Single and paired edits to a minibinder against RecX

The target is the regulatory protein RecX from Eubacteriales.

Target sequence: MPGEEFRRAREKAYRLLACRPRSTAEIFCRLQRCGFAEPVIQEVLSFLQEYGLVDDRAFARDWVNWRLSANPRGREGLFRELRARGVSREVIAETLEELDDGKEYATALSLAQKKVGREGAAYPRHKLAAFLRRRGFSPEIIYRVCQSLSVGNCLDI

Starting binder sequence: RRREKLRRKFRELYDLYAAYGYADDEEDYDELSAEILSDDLDDDEVLQEIEAFHDMAAAFLRGRGQTGYLDEAERIIRAARAA

All structures and all effects on binding described here are computational predictions, not measurements.

Variant 1. Changing aspartate 55 to threonine, in binder helix 3, is predicted to boost binding greatly. Asp55 only grazes target Ala70, whereas Thr55 hydrogen-bonds to target Trp66. A small, uncharged side chain with a hydroxyl probably suits this largely nonpolar patch better than a carboxylate, which is costly to shield from water without a charged partner. The variant becomes the parent.

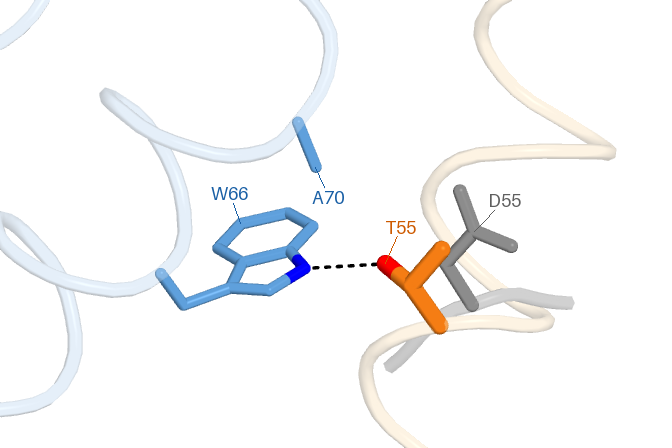
Aspartate 55 to threonine beside target Trp66 and Ala70, with the old side chain in gray, the new one in orange and target residues in blue. Only one of the repeated predictions is pictured each time, with dashes for its possible hydrogen bonds; the discussion ignores those that don't recur across predictions.

Variant 2. Aspartate 28 to glutamine in helix 2, together with glutamate 49 to asparagine in helix 3, is predicted to be strongly deleterious. In the parent, Asp28 forms salt bridges with target Arg20, Arg22 and Arg30, while Glu49 pairs with target Arg67 and Arg73 and hydrogen-bonds to Asn71. The variant cannot be placed reliably on the target. Amides can hydrogen-bond but cannot offset the charge of clustered arginines, a likely explanation, although the share of each edit is unknown. The parent is retained.

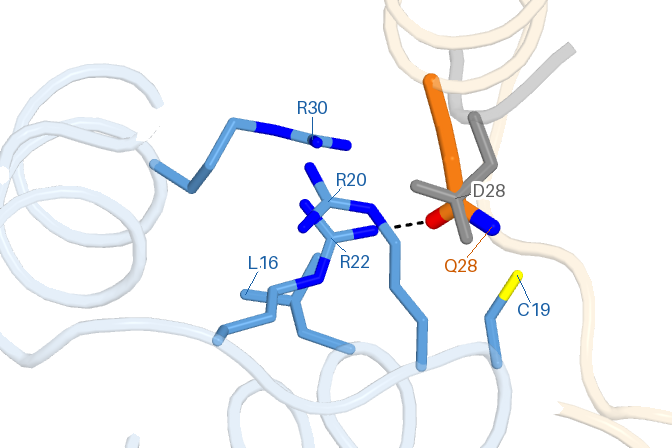
Aspartate 28 to glutamine, with target Leu16, Cys19, Arg20, Arg22 and Arg30.

Variant 3. With aspartate 25 changed to phenylalanine in helix 2, the modelled interaction gets much weaker. Asp25 forms salt bridges with target Lys12 and Arg30, which a phenyl ring cannot replace. Their loss may matter in this parent, but the variant has no dependable pose, so the cause is uncertain and the result does not establish that the position needs an acid. The edit is dropped.

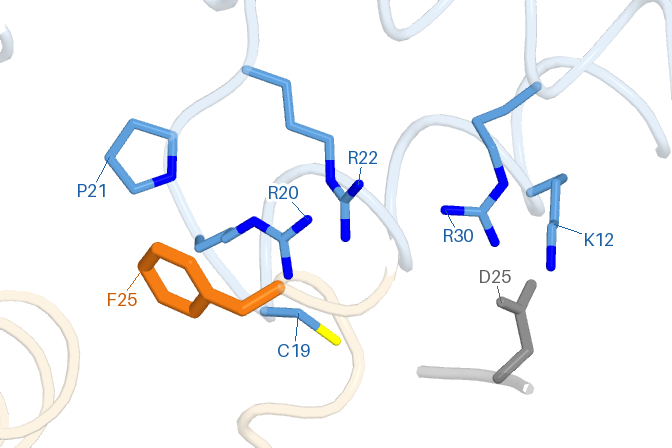
Aspartate 25 to phenylalanine, overlaid on the parent's pose, near target Lys12, Cys19, Arg20, Pro21, Arg22 and Arg30.

Variant 4. Glutamate 49 to leucine, in helix 3, comes out far behind in the prediction. Leucine can keep neither the salt bridges to target Arg67 and Arg73 nor the hydrogen bond to Asn71, and the model finds no convincing arrangement of the complex. Made alone, this edit suggests that a hydrocarbon side chain is poorly matched to this charged, polar site. Glu49 stays.

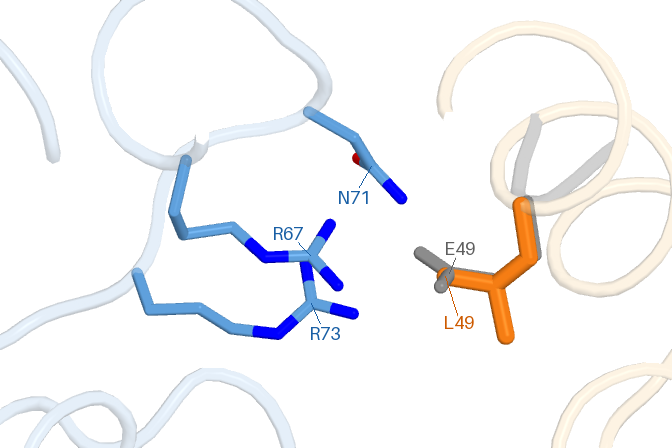
Glutamate 49 to leucine, superposed on the parent's pose, with target Arg67, Asn71 and Arg73.

Variant 5. For alanine 52 to asparagine combined with threonine 55 to tyrosine, both in helix 3, the predicted effect is strongly negative. Ala52 rests against target Trp66 and Ala70 and makes a backbone hydrogen bond to Trp66, to which Thr55 also hydrogen-bonds. The variant's placement is uncertain. Both replacements are larger and may crowd the helix away from the tryptophan, though either could be responsible. Neither is kept.

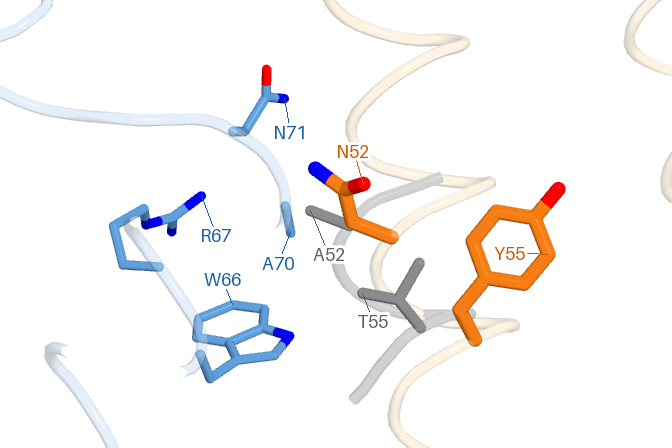
Alanine 52 to asparagine and threonine 55 to tyrosine, with target Trp66, Arg67, Ala70 and Asn71.

Variant 6. Replacing methionine 56 with valine in helix 3 is predicted to diminish binding sharply. Met56 lies against Trp63 and Trp66, on one face of a target helix, and with valine no trustworthy pose emerges. The long, flexible methionine can probably adapt to these rings in a way that a short, branched side chain cannot. Valine is also less favorable within a helix. The parent is unchanged.

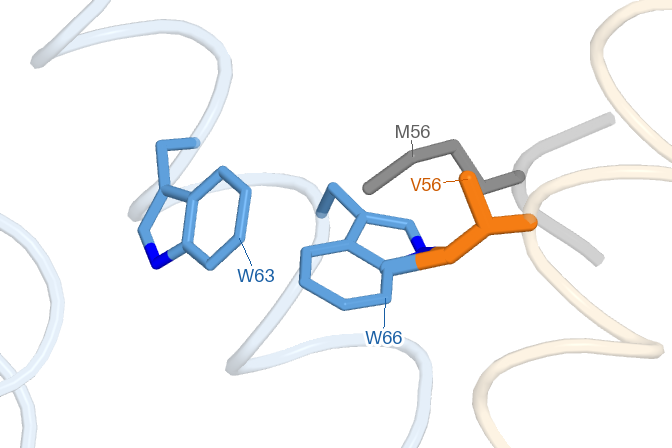
Methionine 56 to valine beside target Trp63 and Trp66.

Variant 7. Alanine 23 to glycine, in the binder loop preceding helix 2, is predicted to be beneficial. Both residues make only marginal contact with target Cys19, so the contacts do not explain the gain. One possibility is that glycine, which allows backbone angles unfavorable to other residues, lets the loop settle more easily against the target. This variant is the new parent.

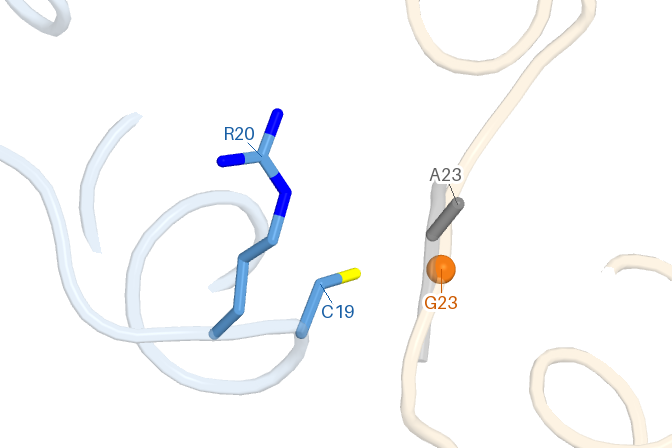
Alanine 23 to glycine near target Cys19 and Arg20.

Variant 8. When glutamate 45 to arginine is paired with alanine 52 to glutamine, both in helix 3, the modelled interaction becomes far weaker. Glu45 forms salt bridges with target Arg134 and Arg135, and Ala52 sits close against target Trp66 and Ala70. No credible pose is obtained for the variant. Arginine would bring positive charge to an already positive site, and glutamine would add bulk where alanine fits closely, but these effects cannot be separated. Both edits are discarded.

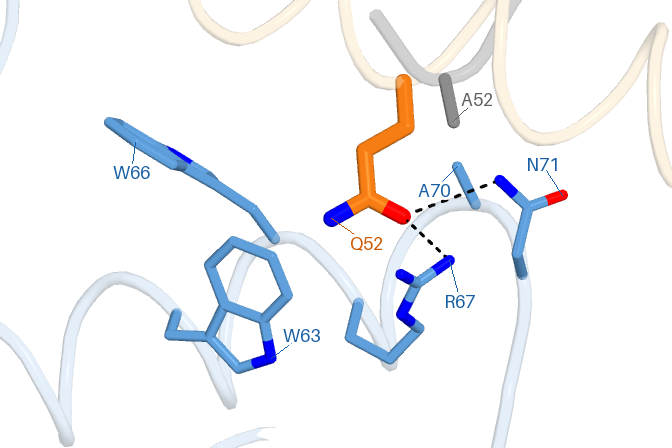
Alanine 52 to glutamine, with target Trp63, Trp66, Arg67, Ala70 and Asn71.

Variant 9. Methionine 56 to phenylalanine, in helix 3, has a large negative predicted effect. Phe56 still contacts target Trp66 but trades Trp63 for Pro21, and the hydrogen bond from binder Thr55 to Trp66 disappears. The rigid ring apparently fits differently and disturbs its neighbor. Taken with the valine result, this suggests that the site selects for shape and flexibility as well as nonpolar character. Met56 is retained.

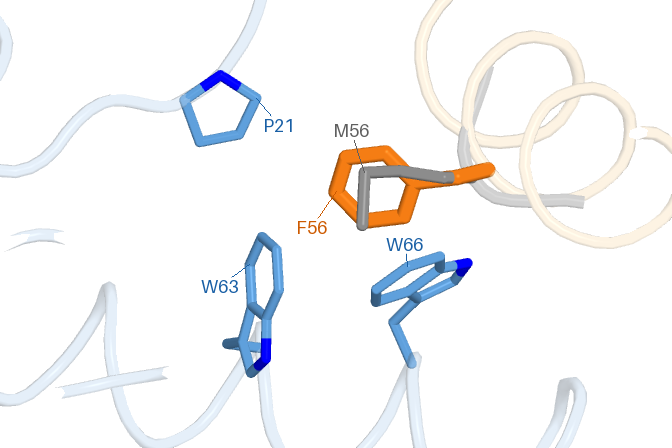
Methionine 56 to phenylalanine, with target Pro21, Trp63 and Trp66.

Variant 10. Shortening glutamine 48 to serine in helix 3 is predicted to be neutral. Gln48 leans on Asn71 in a target loop, which the smaller serine scarcely reaches. That contact seems to contribute little, so not every residue touching the target is constrained. The parent is not replaced.

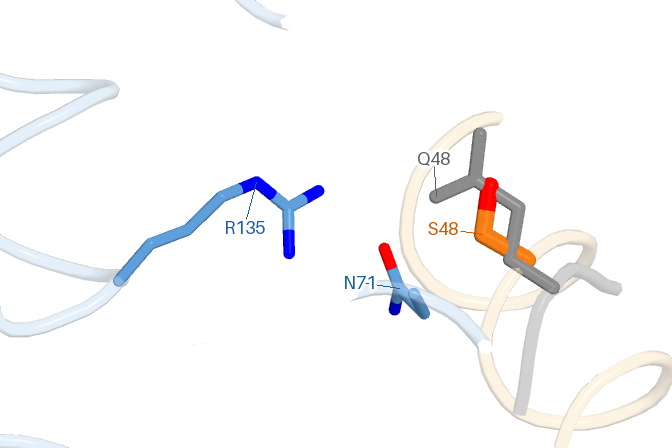
Glutamine 48 to serine near target Asn71 and Arg135.

Variant 11. Glutamate 49 to leucine, now made in the parent carrying Gly23, is predicted to be highly deleterious. As in variant 4, the side chain that engages target Arg67, Arg73 and Asn71 is removed, and the complex is not modelled with any certainty. The glycine in the loop evidently does not compensate for this loss in helix 3. The edit is again set aside.

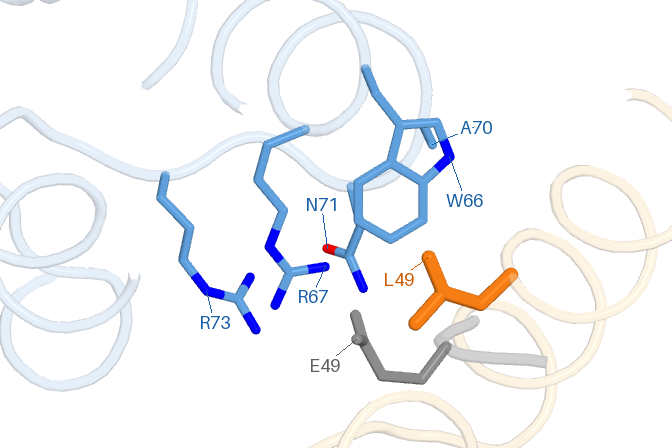
Glutamate 49 to leucine, with target Trp66, Arg67, Ala70, Asn71 and Arg73.

Variant 12. Changing glycine 23 to proline in the loop is predicted to reduce binding substantially. Gly23 just brushes target Cys19, yet the proline variant has no well-defined position on the target. So light a contact is unlikely to account for the drop. More plausibly, proline, with its restricted backbone and lack of an amide hydrogen, prevents the conformation this loop needs. Gly23 remains.

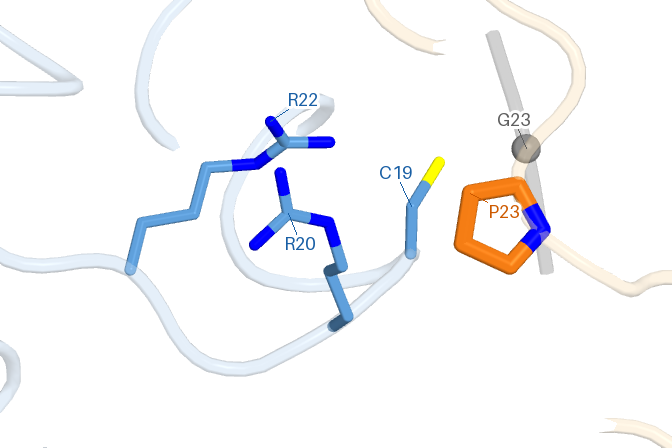
Glycine 23 to proline near target Cys19, Arg20 and Arg22.

Variant 13. Glutamate 31 to methionine, in helix 2, leaves predicted binding about the same. The salt bridge from Glu31 to target Arg33 is lost and Met31 finds no lasting partner, while binder Asp42 gains a salt bridge with target Lys115. The new pair may offset the old, or the Arg33 pair may simply be worth little. The parent keeps Glu31.

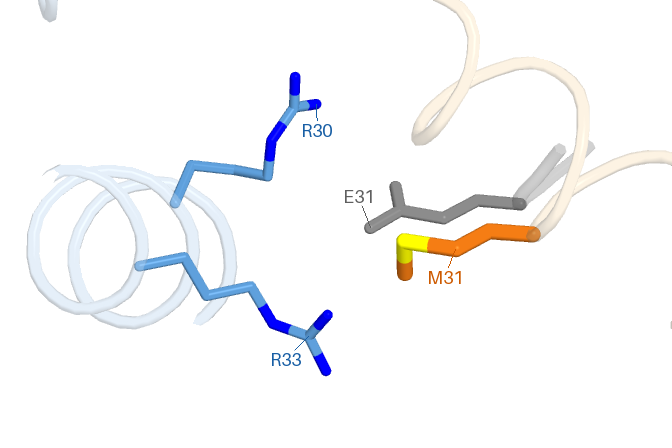
Glutamate 31 to methionine beside target Arg30 and Arg33.

Variant 14. With tyrosine 22 changed to asparagine in the loop, the design falls far behind in the prediction. Tyr22 lies against target Arg20, whereas Asn22 contacts target Leu16 in a shifted pose. Binder Phe60 gains contact with target Leu17, and binder Arg64 hydrogen-bonds to the Leu17 backbone, but binder Asp24 loses its salt bridges with target Lys12 and Arg30 and its contact with Cys19. The aromatic ring, a good surface for an arginine, probably holds the loop in register for its neighbors. The edit is not adopted.

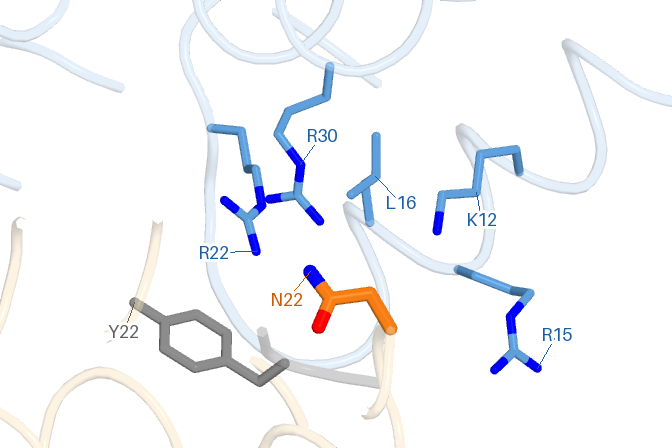
Tyrosine 22 to asparagine, with the parent overlaid on the new pose, near target Lys12, Arg15, Leu16, Arg22 and Arg30.

Variant 15. Aspartate 25 to tyrosine in helix 2, together with glutamate 45 to aspartate in helix 3, comes out ahead in the prediction. Tyr25 gives up the salt bridge to target Arg30 and makes no persistent target contact, while Asp45 preserves the pairing with target Arg134 and Arg135. Nearby in the binder, Gly23 gains a backbone-to-backbone hydrogen bond with target Cys19, Asp24 exchanges contact with Cys19 for target Leu16, and Asp28 comes to rest on target Arg20. This reseating of the loop may underlie the gain, but neither edit can be credited alone. Position 25 evidently can do without an acid here; the contrast with phenylalanine in variant 3 could reflect the hydroxyl, Gly23 or Asp45. Both edits pass into the new parent.

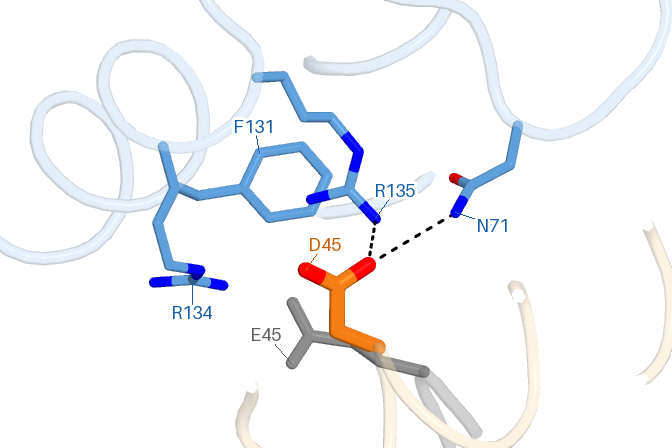
Glutamate 45 to aspartate, with target Asn71, Phe131, Arg134 and Arg135.

Variant 16. The loop edits glycine 23 to tryptophan and aspartate 24 to glutamine are together predicted to diminish binding severely. In the parent, Gly23 hydrogen-bonds to the backbone of target Cys19, and Asp24 pairs with target Lys12 and Arg30 while touching Leu16. The model cannot settle on a pose for the variant. Bulk at a close backbone approach and loss of a negative charge are both plausible causes. The parent stands.

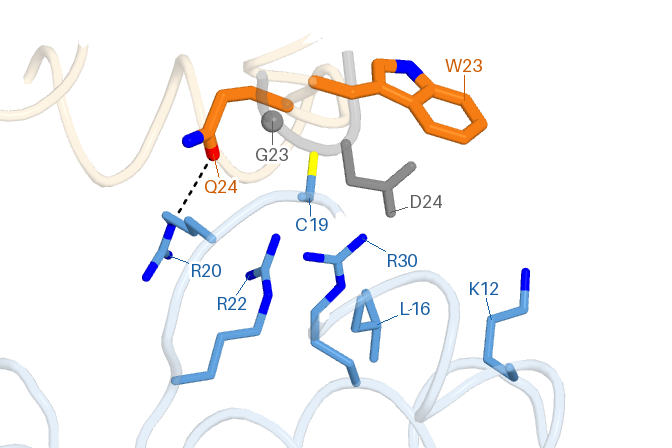
Glycine 23 to tryptophan and aspartate 24 to glutamine, with target Lys12, Leu16, Cys19, Arg20, Arg22 and Arg30.

Variant 17. For glutamine 48 to aspartate with phenylalanine 60 to tryptophan, both in helix 3, the predicted effect is negligible. Asp48 forms a salt bridge with target Arg135 in place of a hydrogen bond, and no longer touches target Asn71. Trp60 keeps the contacts of Phe60 with target Cys19, Arg20 and Pro21 and adds a hydrogen bond to the Cys19 backbone. Both sites appear tolerant of these edits, although opposing effects could cancel, and the new polar contacts bring no net gain. Neither edit is carried forward.

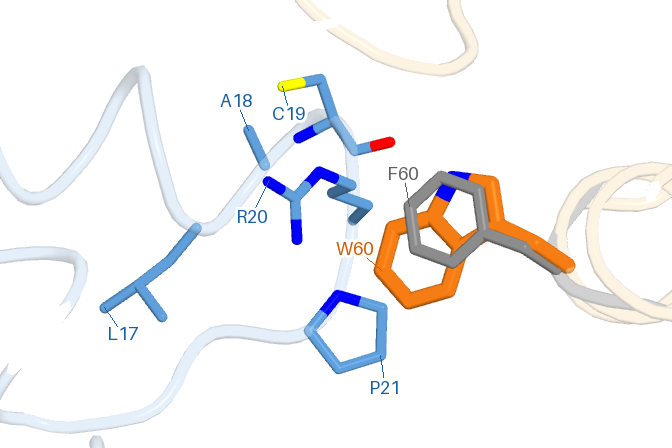
Phenylalanine 60 to tryptophan, with target Leu17, Ala18, Cys19, Arg20 and Pro21.

Variant 18. Glutamate 49 to serine, in helix 3, makes the modelled interaction much weaker. Ser49 keeps the hydrogen bond to target Asn71 and removes a negative charge near target Glu81, but loses the salt bridges with target Arg67 and Arg73. Other contacts go too: binder Asp45 with target Arg134, binder Gln48 with target Arg135, and binder Asp24 with target Leu16. Together with the leucine variants, this points to the arginine pairing as the main contribution of Glu49, outweighing any repulsion from Glu81. The parent is kept.

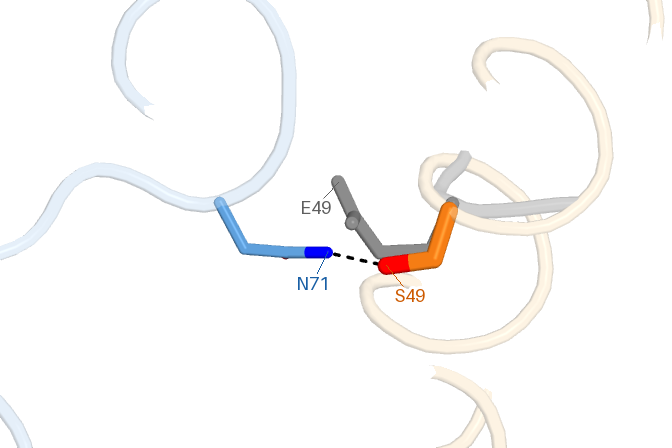
Glutamate 49 to serine beside target Asn71, with the parent overlaid on the new pose.

The best design overall is variant 15, which carries Gly23, Tyr25, Asp45 and Thr55. It comes out far ahead of the starting binder in the prediction, and its interface is modelled with confidence.

Final binder sequence: RRREKLRRKFRELYDLYAAYGYGDYEEDYDELSAEILSDDLDDDDVLQEIEAFHTMAAAFLRGRGQTGYLDEAERIIRAARAA

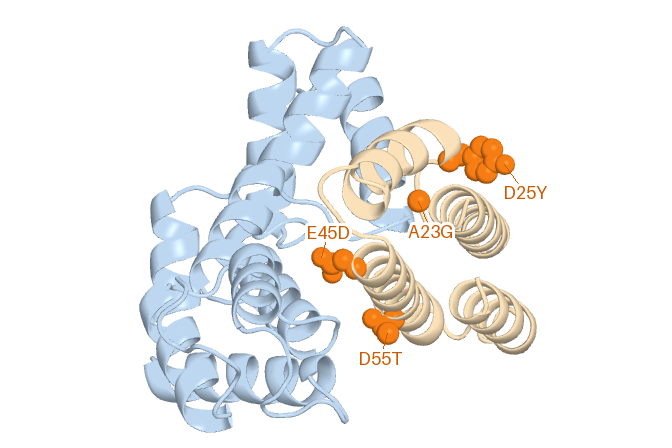
The final complex, with the target in pale blue, the binder in pale orange and side chains that differ from the start as orange spheres.

The predictions favor a binder that meets the basic surface of RecX with acids. The clearest case is binder Glu49, facing target Arg67 and Arg73, where leucine and serine both fare poorly. Paired edits also support, less directly, binder Asp24 against target Lys12 and Arg30, Asp28 against target Arg20, Arg22 and Arg30, and an acid at position 45 against target Arg134 and Arg135. Neutralizing or reversing these charges is best avoided, whereas positions 31 and 48 appear more permissive and position 25 depends on the residue or its context.

Around target Trp66, the predictions favor threonine over aspartate at binder position 55, flexible methionine over valine or phenylalanine at 56 and, on the evidence of paired edits only, a small alanine at 52. Along target Cys19 to Pro21, they favor tyrosine at binder position 22 and glycine at 23, and accept a large aromatic at 60. Proline at 23, and probably added bulk at 23 or 52, should be avoided.